Scientist: The target is the transcription modulator YdgT from Erwiniaceae.
Target sequence: MTAQDYLFKFRKVNSLESLEKLFDHLNYSLTDDADLIQMYRAADHRRAELVSGGRLFDLGCVPKTVWRYVV
Starting antibody Fv, HC then LC: VH: QVQLQQSGPGLVKPSQTLSLTCGISGDSITSSFVSWNWLRQSPSRGLEWLGRTNPLFSSGNDYAVSMKSRITINPDTSRNQFSLQLNSVTPEDTAVYYCARERVLNLGFLGFALDVWGRGTLVTVSS VL: QSVLTQPPSASGTPGQRVTISCSGSSSSDLYDRFNWYQQVPGKPPKLLIYYNNQRASGVSDRFSGSKSGTSASLAISGLQSEDEADYYCEALDILTLAAVFGGGTKLTVL

The predicted pose of the binder on its target:
């Protein structure tokens, strides 16, 4: 799956707590490194959206100032 | 003014495939932040979610765990409709079947809910 | 599949406040948010409350929702005869992204 596909899944949940639970589940269950890389990219993107109060950004378009708040 | 129009046979024999179609008026099946759902309702099991489709994403289909081996939901973007196929039906599959729009209602929260429902189609599985 | 538990019935008299509970498994906090639907006999469900406590468009402010841990509650104040219906909670399962419905509560207005 692509990063956009994983981002669609992550966008169904609406809190960092829910996101990290879904992320941990996928991180445990996925075994293909290429899939894991795409999933990690999408998870980081969704973290940036959620710390921005749920504001949506296109992949690769998160402002640098938002990344200051992503742990 | 979004309306969902369901069609399909009301009687299906055991072991056959249940097929239903949901036509969409007043909205597009490819609308952003929208997924299209099938559900069913019976006296014994109440209201059950069966699955969803979003034709914009390859991961846009999710199915109830209990149904994954028998269910397919297919979008048809050219006809602005989506279908349900449920294989190998038994009398336990007798229910009123609904299609429903799942839409984000507040972009700040991405709060998804089933905001528009079809009228329902009673499907009886009987020999 | 996860199960959401609702009381099978509830009742009240006109003008009273009634609450309907919806409980998930006590050992699991795997639900992202709760929605509520009203179903009048012979009609499809209608959205009342989304994202725990937000009223859908056109829904009276007599309806309110809340979430606490793995549980949710729907409150109806100033009960009216037209509130007599079935009420369903629904939650998003975080791991499967499935919608999970409660068993429904039949509200009778006495």
């Amino acid at each position: 799956m692509t990063a956009q596909d994983y981002l669609f899944k992550f966008r169904k949940v609406n809190s960092l707590e829910s996101l990290e639970k879904l992320f941990d589940h996928l991180n445990y269950s996925l075994t293909d490194d290429a899939d894991l890389i795409q999933m990690y990219r999408a998870a980081d993107h969704r973290r940036a959206e959620l710390v921005s109060g749920g504001r949506l950004f296109d992949l690769g378009c998160v402002p640098k100032t938002v990344w200051r708040y992503v742990v | 003014q979004v309306q969902l129009q369901q069609s399909g046979p009301g009687l299906v024999k055991p072991s056959q495939t249940l097929s239903l179609t949901c036509g969409i008026s007043g909205d597009s099946i490819t609308s952003s932040f929208v997924s299209w759902n099938w559900l069913r309702q019976s006296p014994s099991r109440g209201l059950e979610w069966l699955g969803r489709t979003n034709p914009l994403f390859s991961s846009g289909n999710d199915y109830a765990v209990s149904m994954k081996s028998r269910i397919t939901i297919n979008p048809d973007t050219s006809r602005n409709q989506f279908s349900l196929q449920l294989n190998s039906v038994t009398p336990e599959d007798t229910a009123v079947y609904y299609c429903a729009r799942e839409r984000v209602l507040n972009l700040g929260f991405l709060g998804f809910a089933l905001d528009v429902w079809g009228r329902g189609t009673l499907v009886t599985v009987s020999s | 599949q996860s199960v959401l538990t609702q009381p099978p019935s509830a009742s009240g008299t006109p003008g009273q406040r009634v609450t309907i509970s919806c409980s998930g498994s006590s050992s699991s906090d795997l639900y992202d948010r709760f929605n509520w639907y009203q179903q009048v006999p012979g009609k499809p469900p209608k959205l009342l409350i989304y994202y725990n406590n937000q009223r859908a468009s056109g829904v009276s402010d007599r309806f309110s929702g809340s979430k606490s841990g793995t549980s949710a509650s729907l409150a109806i104040s100033g009960l009216q005869s037209e509130d007599e219906a079935d009420y369903y909670c629904e939650a998003l399962d975080i791991l499967t992204l499935a919608a999970v419905f409660g068993g429904g509560t039949k509200l009778t207005v006495l």
The structures and binding effects discussed here are all computed; none has been measured.

The first round, numbering each chain sequentially, pairs two mutations in HC CDR3: G108A and L110I. Gly108 only grazes the target's Gly53 and Gly54. Leu110 sits against the target's Leu56, and its backbone hydrogen-bonds to Asn14. What happens?

Colleague: By the model, the pair is about as likely to bind as the start, so the starting design stays. Ala108 still only grazes the two glycines, and Ile110 shifts to Asn14 and Gly54. Isoleucine is as greasy as leucine and of similar size, which may be why little changes.

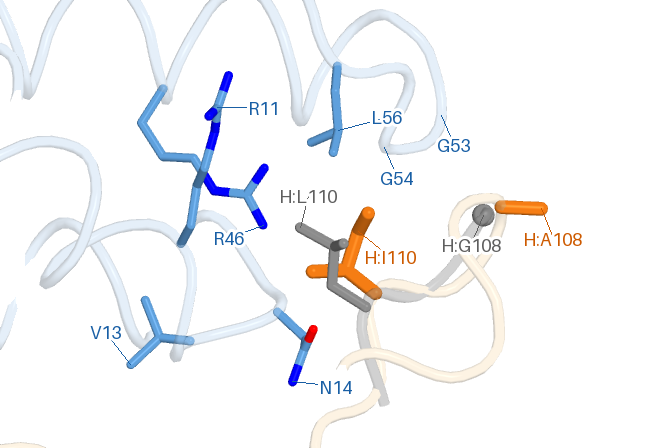
Close-up of HC L110I and G108A, with old side chains gray, new ones orange and target residues such as Asn14, Gly54 and Leu56 blue. Dashes in these pictures mark polar contacts in a single prediction; only those that persist from model to model count as bonds in the text.

Scientist: Next is L92F in LC CDR3. Leu92 lies against the target's Lys12. Does an aromatic ring do better there?

Colleague: The model sees no real difference, and the mutation is not kept. Phe92 still covers Lys12. Nearby, LC Arg33 gains a hydrogen bond to the backbone of Lys12, while HC Glu102 loses its salt bridge with that lysine. Those changes may roughly cancel.

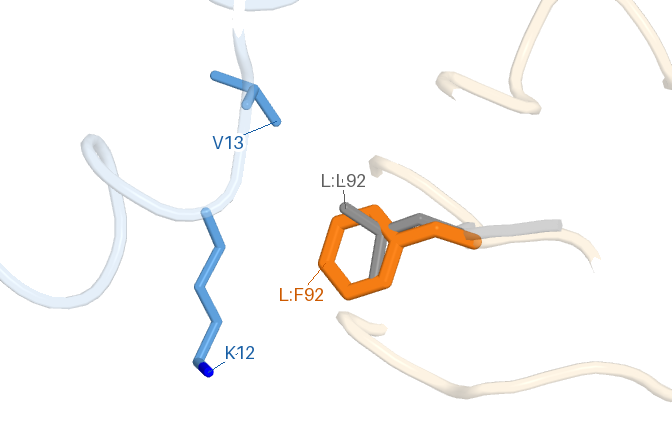
Close-up of LC L92F beside target residues Lys12 and Val13.

Scientist: Now S35T in HC CDR1 together with D32Y in LC CDR1. Ser35 hydrogen-bonds to the target's Lys12. Asp32 touches Val13 and Ser18 and hydrogen-bonds to Asn14 and Ser18.

Colleague: This design is neither more nor less likely to bind, by the model, so neither mutation is carried forward. Thr35 now rests on the target's Phe8, and Tyr32 makes no lasting contact. Its neighbor, LC Tyr31, picks up Val13 and the backbone of Asn14, which perhaps compensates.

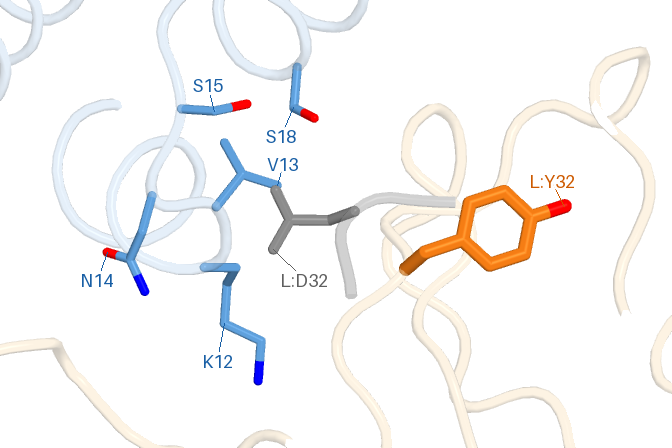
Close-up of LC D32Y with target residues Val13, Asn14 and Ser18.

Scientist: R52N, in HC CDR2. Arg52 lies along the target's Lys12 even though both are positively charged. Does removing the charge help?

Colleague: Hardly at all: predicted binding is about level, and Arg52 stays. Asn52 has no steady contact with the target. Relief from the like charge may be offset by the contact that goes with it.

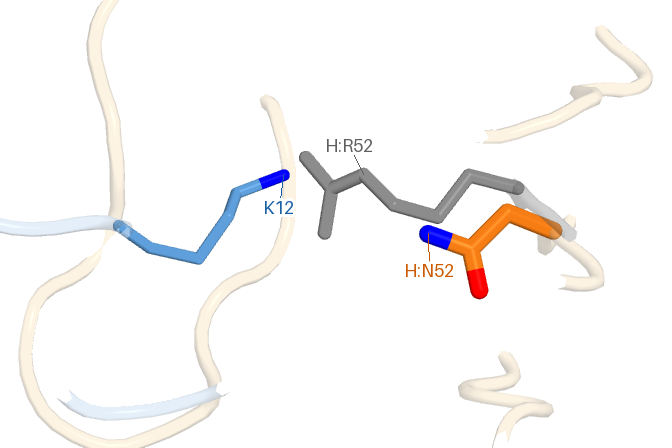
Close-up of HC R52N near target residue Lys12.

Scientist: This round joins S58T in HC CDR2 with Y31D in LC CDR1. Ser58 makes two hydrogen bonds to the target's Asp5, one of them from its backbone. Tyr31 has no steady contact.

Colleague: It is more likely to bind, by the model, and both mutations enter the best design so far. Thr58 keeps the backbone bond to Asp5. LC Asp31 now touches Val13 and hydrogen-bonds to Ser18, a plausible partner for a small acid. The two came together, so the gain can't be assigned to either.

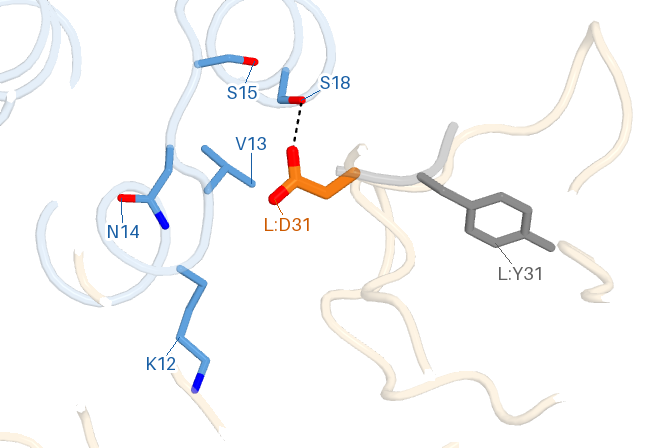
Close-up of LC Y31D with target residues Val13 and Ser18.

Scientist: From there, L110M in HC CDR3 and L95I in LC CDR3. Leu110 covers the target's Arg11 and Leu56, with a backbone hydrogen bond to Asn14. Leu95 sits on His25.

Colleague: No meaningful change in predicted binding, so both leucines remain. Met110 still covers Arg11 and Leu56, though its backbone bond is gone, and Ile95 still meets His25. One greasy side chain seems to stand in for another at both places.

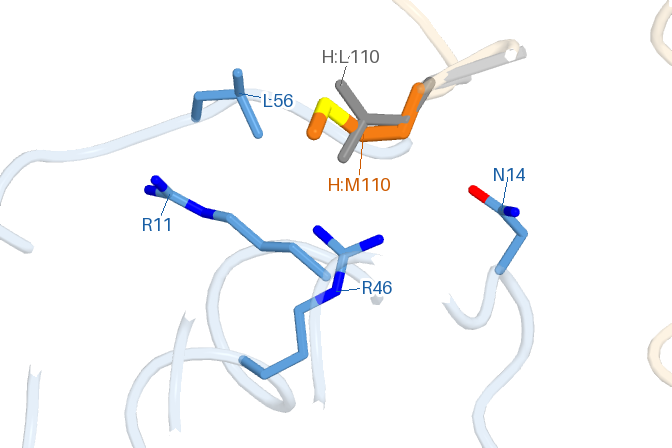
Close-up of HC L110M with target residues Arg11, Asn14 and Leu56.

Scientist: L97P in LC CDR3. Leu97 rests on two target lysines, Lys9 and Lys12.

Colleague: That one is less likely to bind, by the model, and is dropped. Pro97 keeps Lys12 but loses Lys9. Proline is smaller than leucine and probably covers less of the lysines' carbon chains.

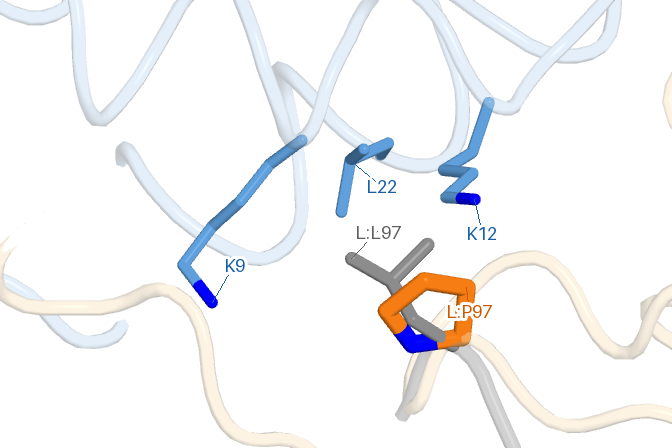
Close-up of LC L97P with target residues Lys9, Lys12 and Leu22.

Scientist: S59Q, in HC CDR2. Ser59 touches the target's Met1 and Asp5. Would a longer polar side chain reach more?

Colleague: It doesn't appear to. Gln59 keeps Met1 and gives up Asp5, and the model rates the design about as likely to bind as before. Ser59 stays. Both side chains are polar and uncharged, which may be why so little shifts.

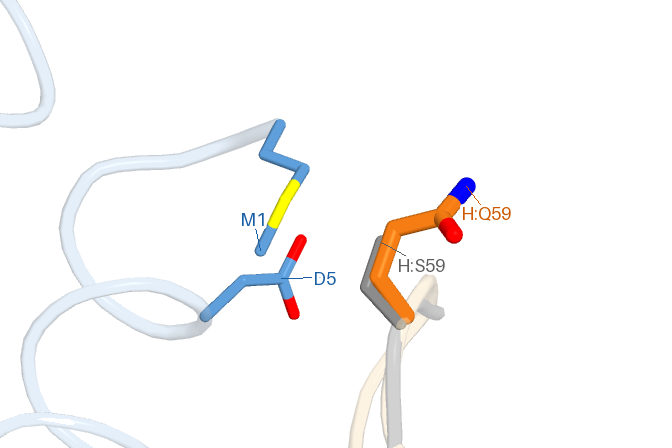
Close-up of HC S59Q with target residues Met1 and Asp5.

Scientist: Two mutations again: F112M in HC CDR3 and R33L in LC CDR1. Phe112 lies on the target's Lys12, and Arg33 hydrogen-bonds to that lysine's backbone.

Colleague: By the model, this design is far less likely to bind, so neither is kept. The model can't place either new side chain reliably, so there are no contacts to explain the drop. Losing the aromatic ring, the charged arginine or both could matter; this round can't separate them.

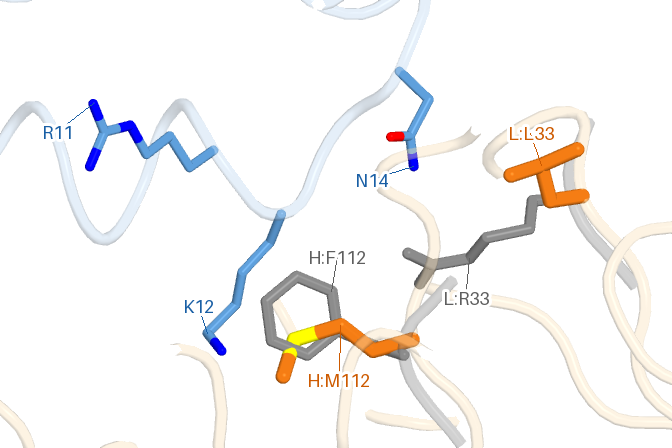
Close-up of HC F112M and LC R33L with target residues Arg11, Lys12 and Asn14.

Scientist: The same HC position, now with F112W alone. Phe112 still has only Lys12.

Colleague: Here the design becomes more likely to bind, by the model, and Trp112 joins the best design so far. It covers both Phe8 and Lys12 and hydrogen-bonds to the backbone of Arg11. Tryptophan is a larger aromatic that can also hydrogen-bond, which probably accounts for the gain.

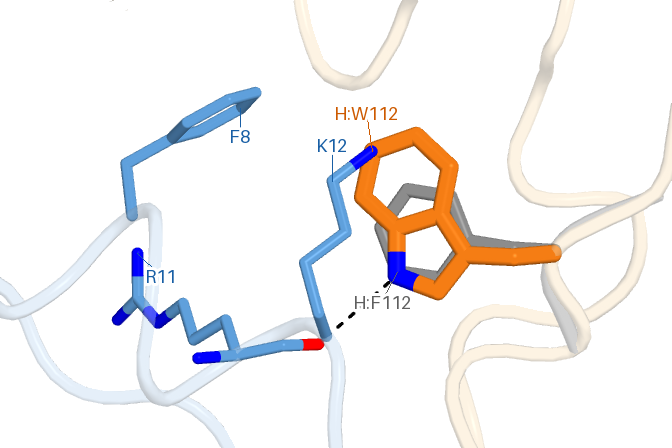
Close-up of HC F112W with target residues Phe8, Arg11 and Lys12.

Scientist: S35D, in HC CDR1. Ser35 hydrogen-bonds to the target's Lys12. Would an acid hold that lysine more firmly?

Colleague: Asp35 does form a salt bridge with Lys12 and touches Phe8, yet predicted binding stays about the same, and Ser35 is retained. HC Glu102 already pairs with that lysine, so a second acid may add little.

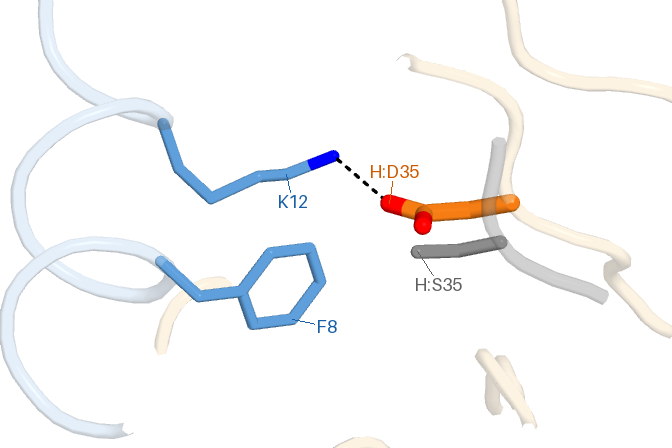
Close-up of HC S35D with target residues Phe8 and Lys12.

Scientist: F57L in HC CDR2 with R33N in LC CDR1. Phe57 sits against the target's Gln4, Asp5 and Phe8. Arg33 now only brushes Asn14.

Colleague: The pair is more likely to bind, by the model, and both mutations are carried forward. Leu57 touches the same three residues, and Asn33 still only brushes Asn14. The contacts don't clearly explain the gain, nor show which mutation brings it.

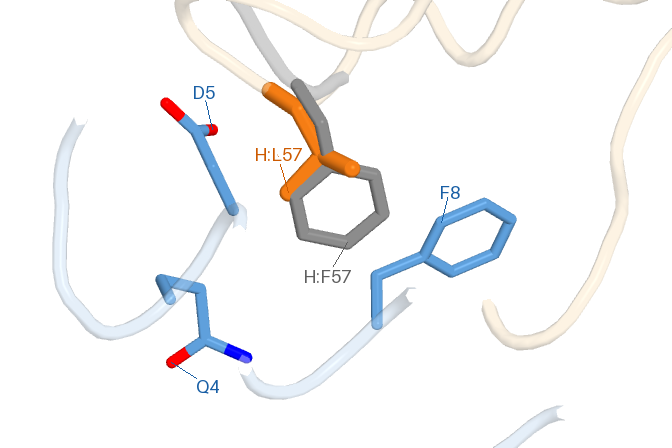
Close-up of HC F57L with target residues Gln4, Asp5 and Phe8.

Scientist: Back to HC position 52 with R52Q. Arg52 now rests on the target's Phe8, still close to the like-charged Lys12.

Colleague: Predicted binding holds steady, and the arginine stays. Gln52 gains a hydrogen bond to Lys12 but loses Phe8, perhaps an even trade.

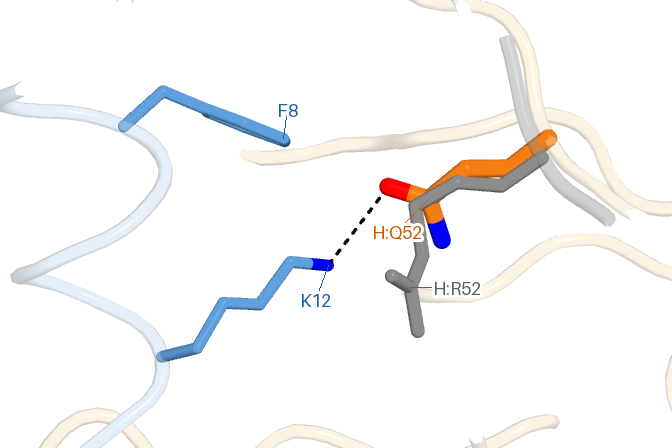
Close-up of HC R52Q with target residues Phe8 and Lys12.

Scientist: R52W in HC CDR2 with E102L in HC CDR3. Arg52 has the contacts just described, and Glu102 forms a salt bridge with the target's Lys12.

Colleague: Less likely to bind, by the model, so both are rejected. Trp52 still rests on Phe8, but Leu102 merely brushes Lys12. The lost charge pairing is a likely cause, though the two mutations weren't separated.

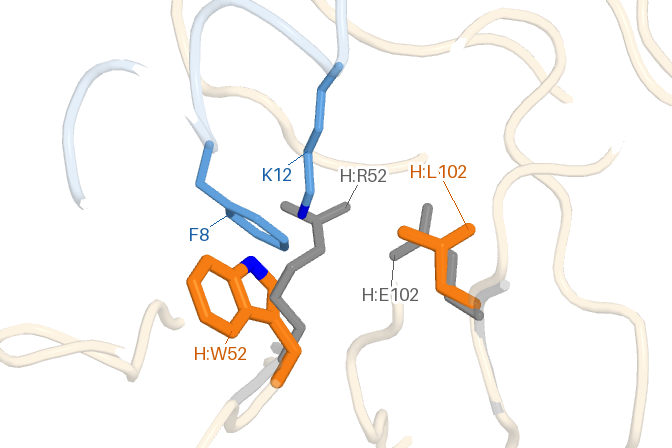
Close-up of HC R52W and E102L with target residues Phe8 and Lys12.

Scientist: G108Y in HC CDR3 with L97W in LC CDR3. Gly108 grazes the target's Gly53 and Gly54, while Leu97 covers Lys9 and Lys12.

Colleague: The model makes this design less likely to bind, and neither mutation is kept. Tyr108 only grazes Gly54. Trp97 holds Lys9 and reaches Leu22 and Leu26, but gives up Lys12. The bulkier ring may suit this spot poorly, though Tyr108 could share the blame.

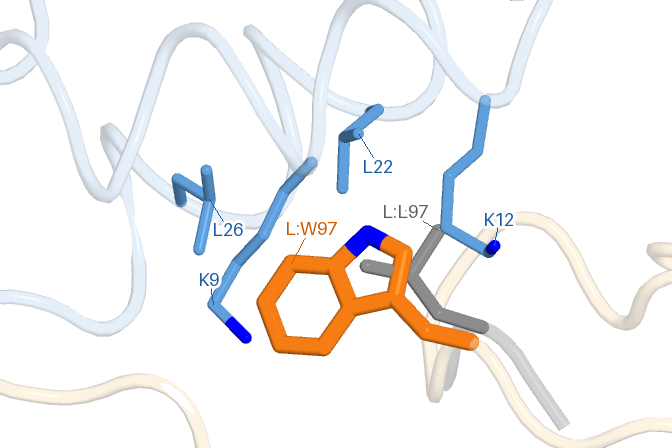
Close-up of LC L97W with target residues Lys9, Lys12, Leu22 and Leu26.

Scientist: Which design finishes ahead?

Colleague: The one carrying F57L, S58T and F112W in HC, and Y31D and R33N in LC. It is far more likely to bind than the start, by the model.
Final design, HC then LC: VH: QVQLQQSGPGLVKPSQTLSLTCGISGDSITSSFVSWNWLRQSPSRGLEWLGRTNPLLTSGNDYAVSMKSRITINPDTSRNQFSLQLNSVTPEDTAVYYCARERVLNLGFLGWALDVWGRGTLVTVSS VL: QSVLTQPPSASGTPGQRVTISCSGSSSSDLDDNFNWYQQVPGKPPKLLIYYNNQRASGVSDRFSGSKSGTSASLAISGLQSEDEADYYCEALDILTLAAVFGGGTKLTVL

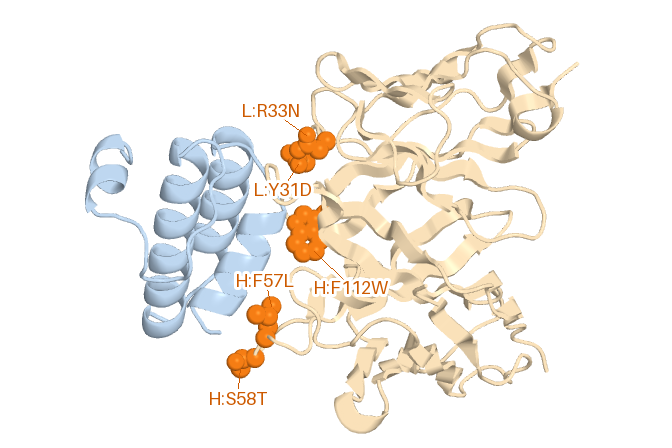
The whole final complex, with the target pale blue, the binder pale orange and the side chains that differ from the start shown as orange spheres.

Scientist: So what does this target want from a binder?

Colleague: The predictions favor a large aromatic at HC 112, against the target's Phe8 and Lys12. Tryptophan beats phenylalanine there, and methionine belongs to the worst round, though LC R33L came with it.

They also favor an acid at HC 102 to pair with Lys12, with the caution that E102L was tried only alongside R52W. A second acid, at HC 35, brings no gain.

At LC 97, leucine looks best for covering Lys9 and Lys12: proline does worse, and so does tryptophan, in company with G108Y. Greasy side chains also serve at HC 110, over Arg11 and Leu56, and at LC 92 and 95, over Lys12 and His25. Their exact shape seems to matter little.

HC 57 to 59 run along Met1, Gln4, Asp5 and Phe8. Leucine at 57, threonine at 58 and a small polar residue at 59 work there, as does aspartate at LC 31 near Ser18. The gains at 57, 58 and LC 31 came in pairs, so their separate worth is unknown.

HC 52 tolerates arginine, asparagine or glutamine. What to avoid is giving up the aromatic at HC 112, the leucine at LC 97 or, probably, the acid at HC 102.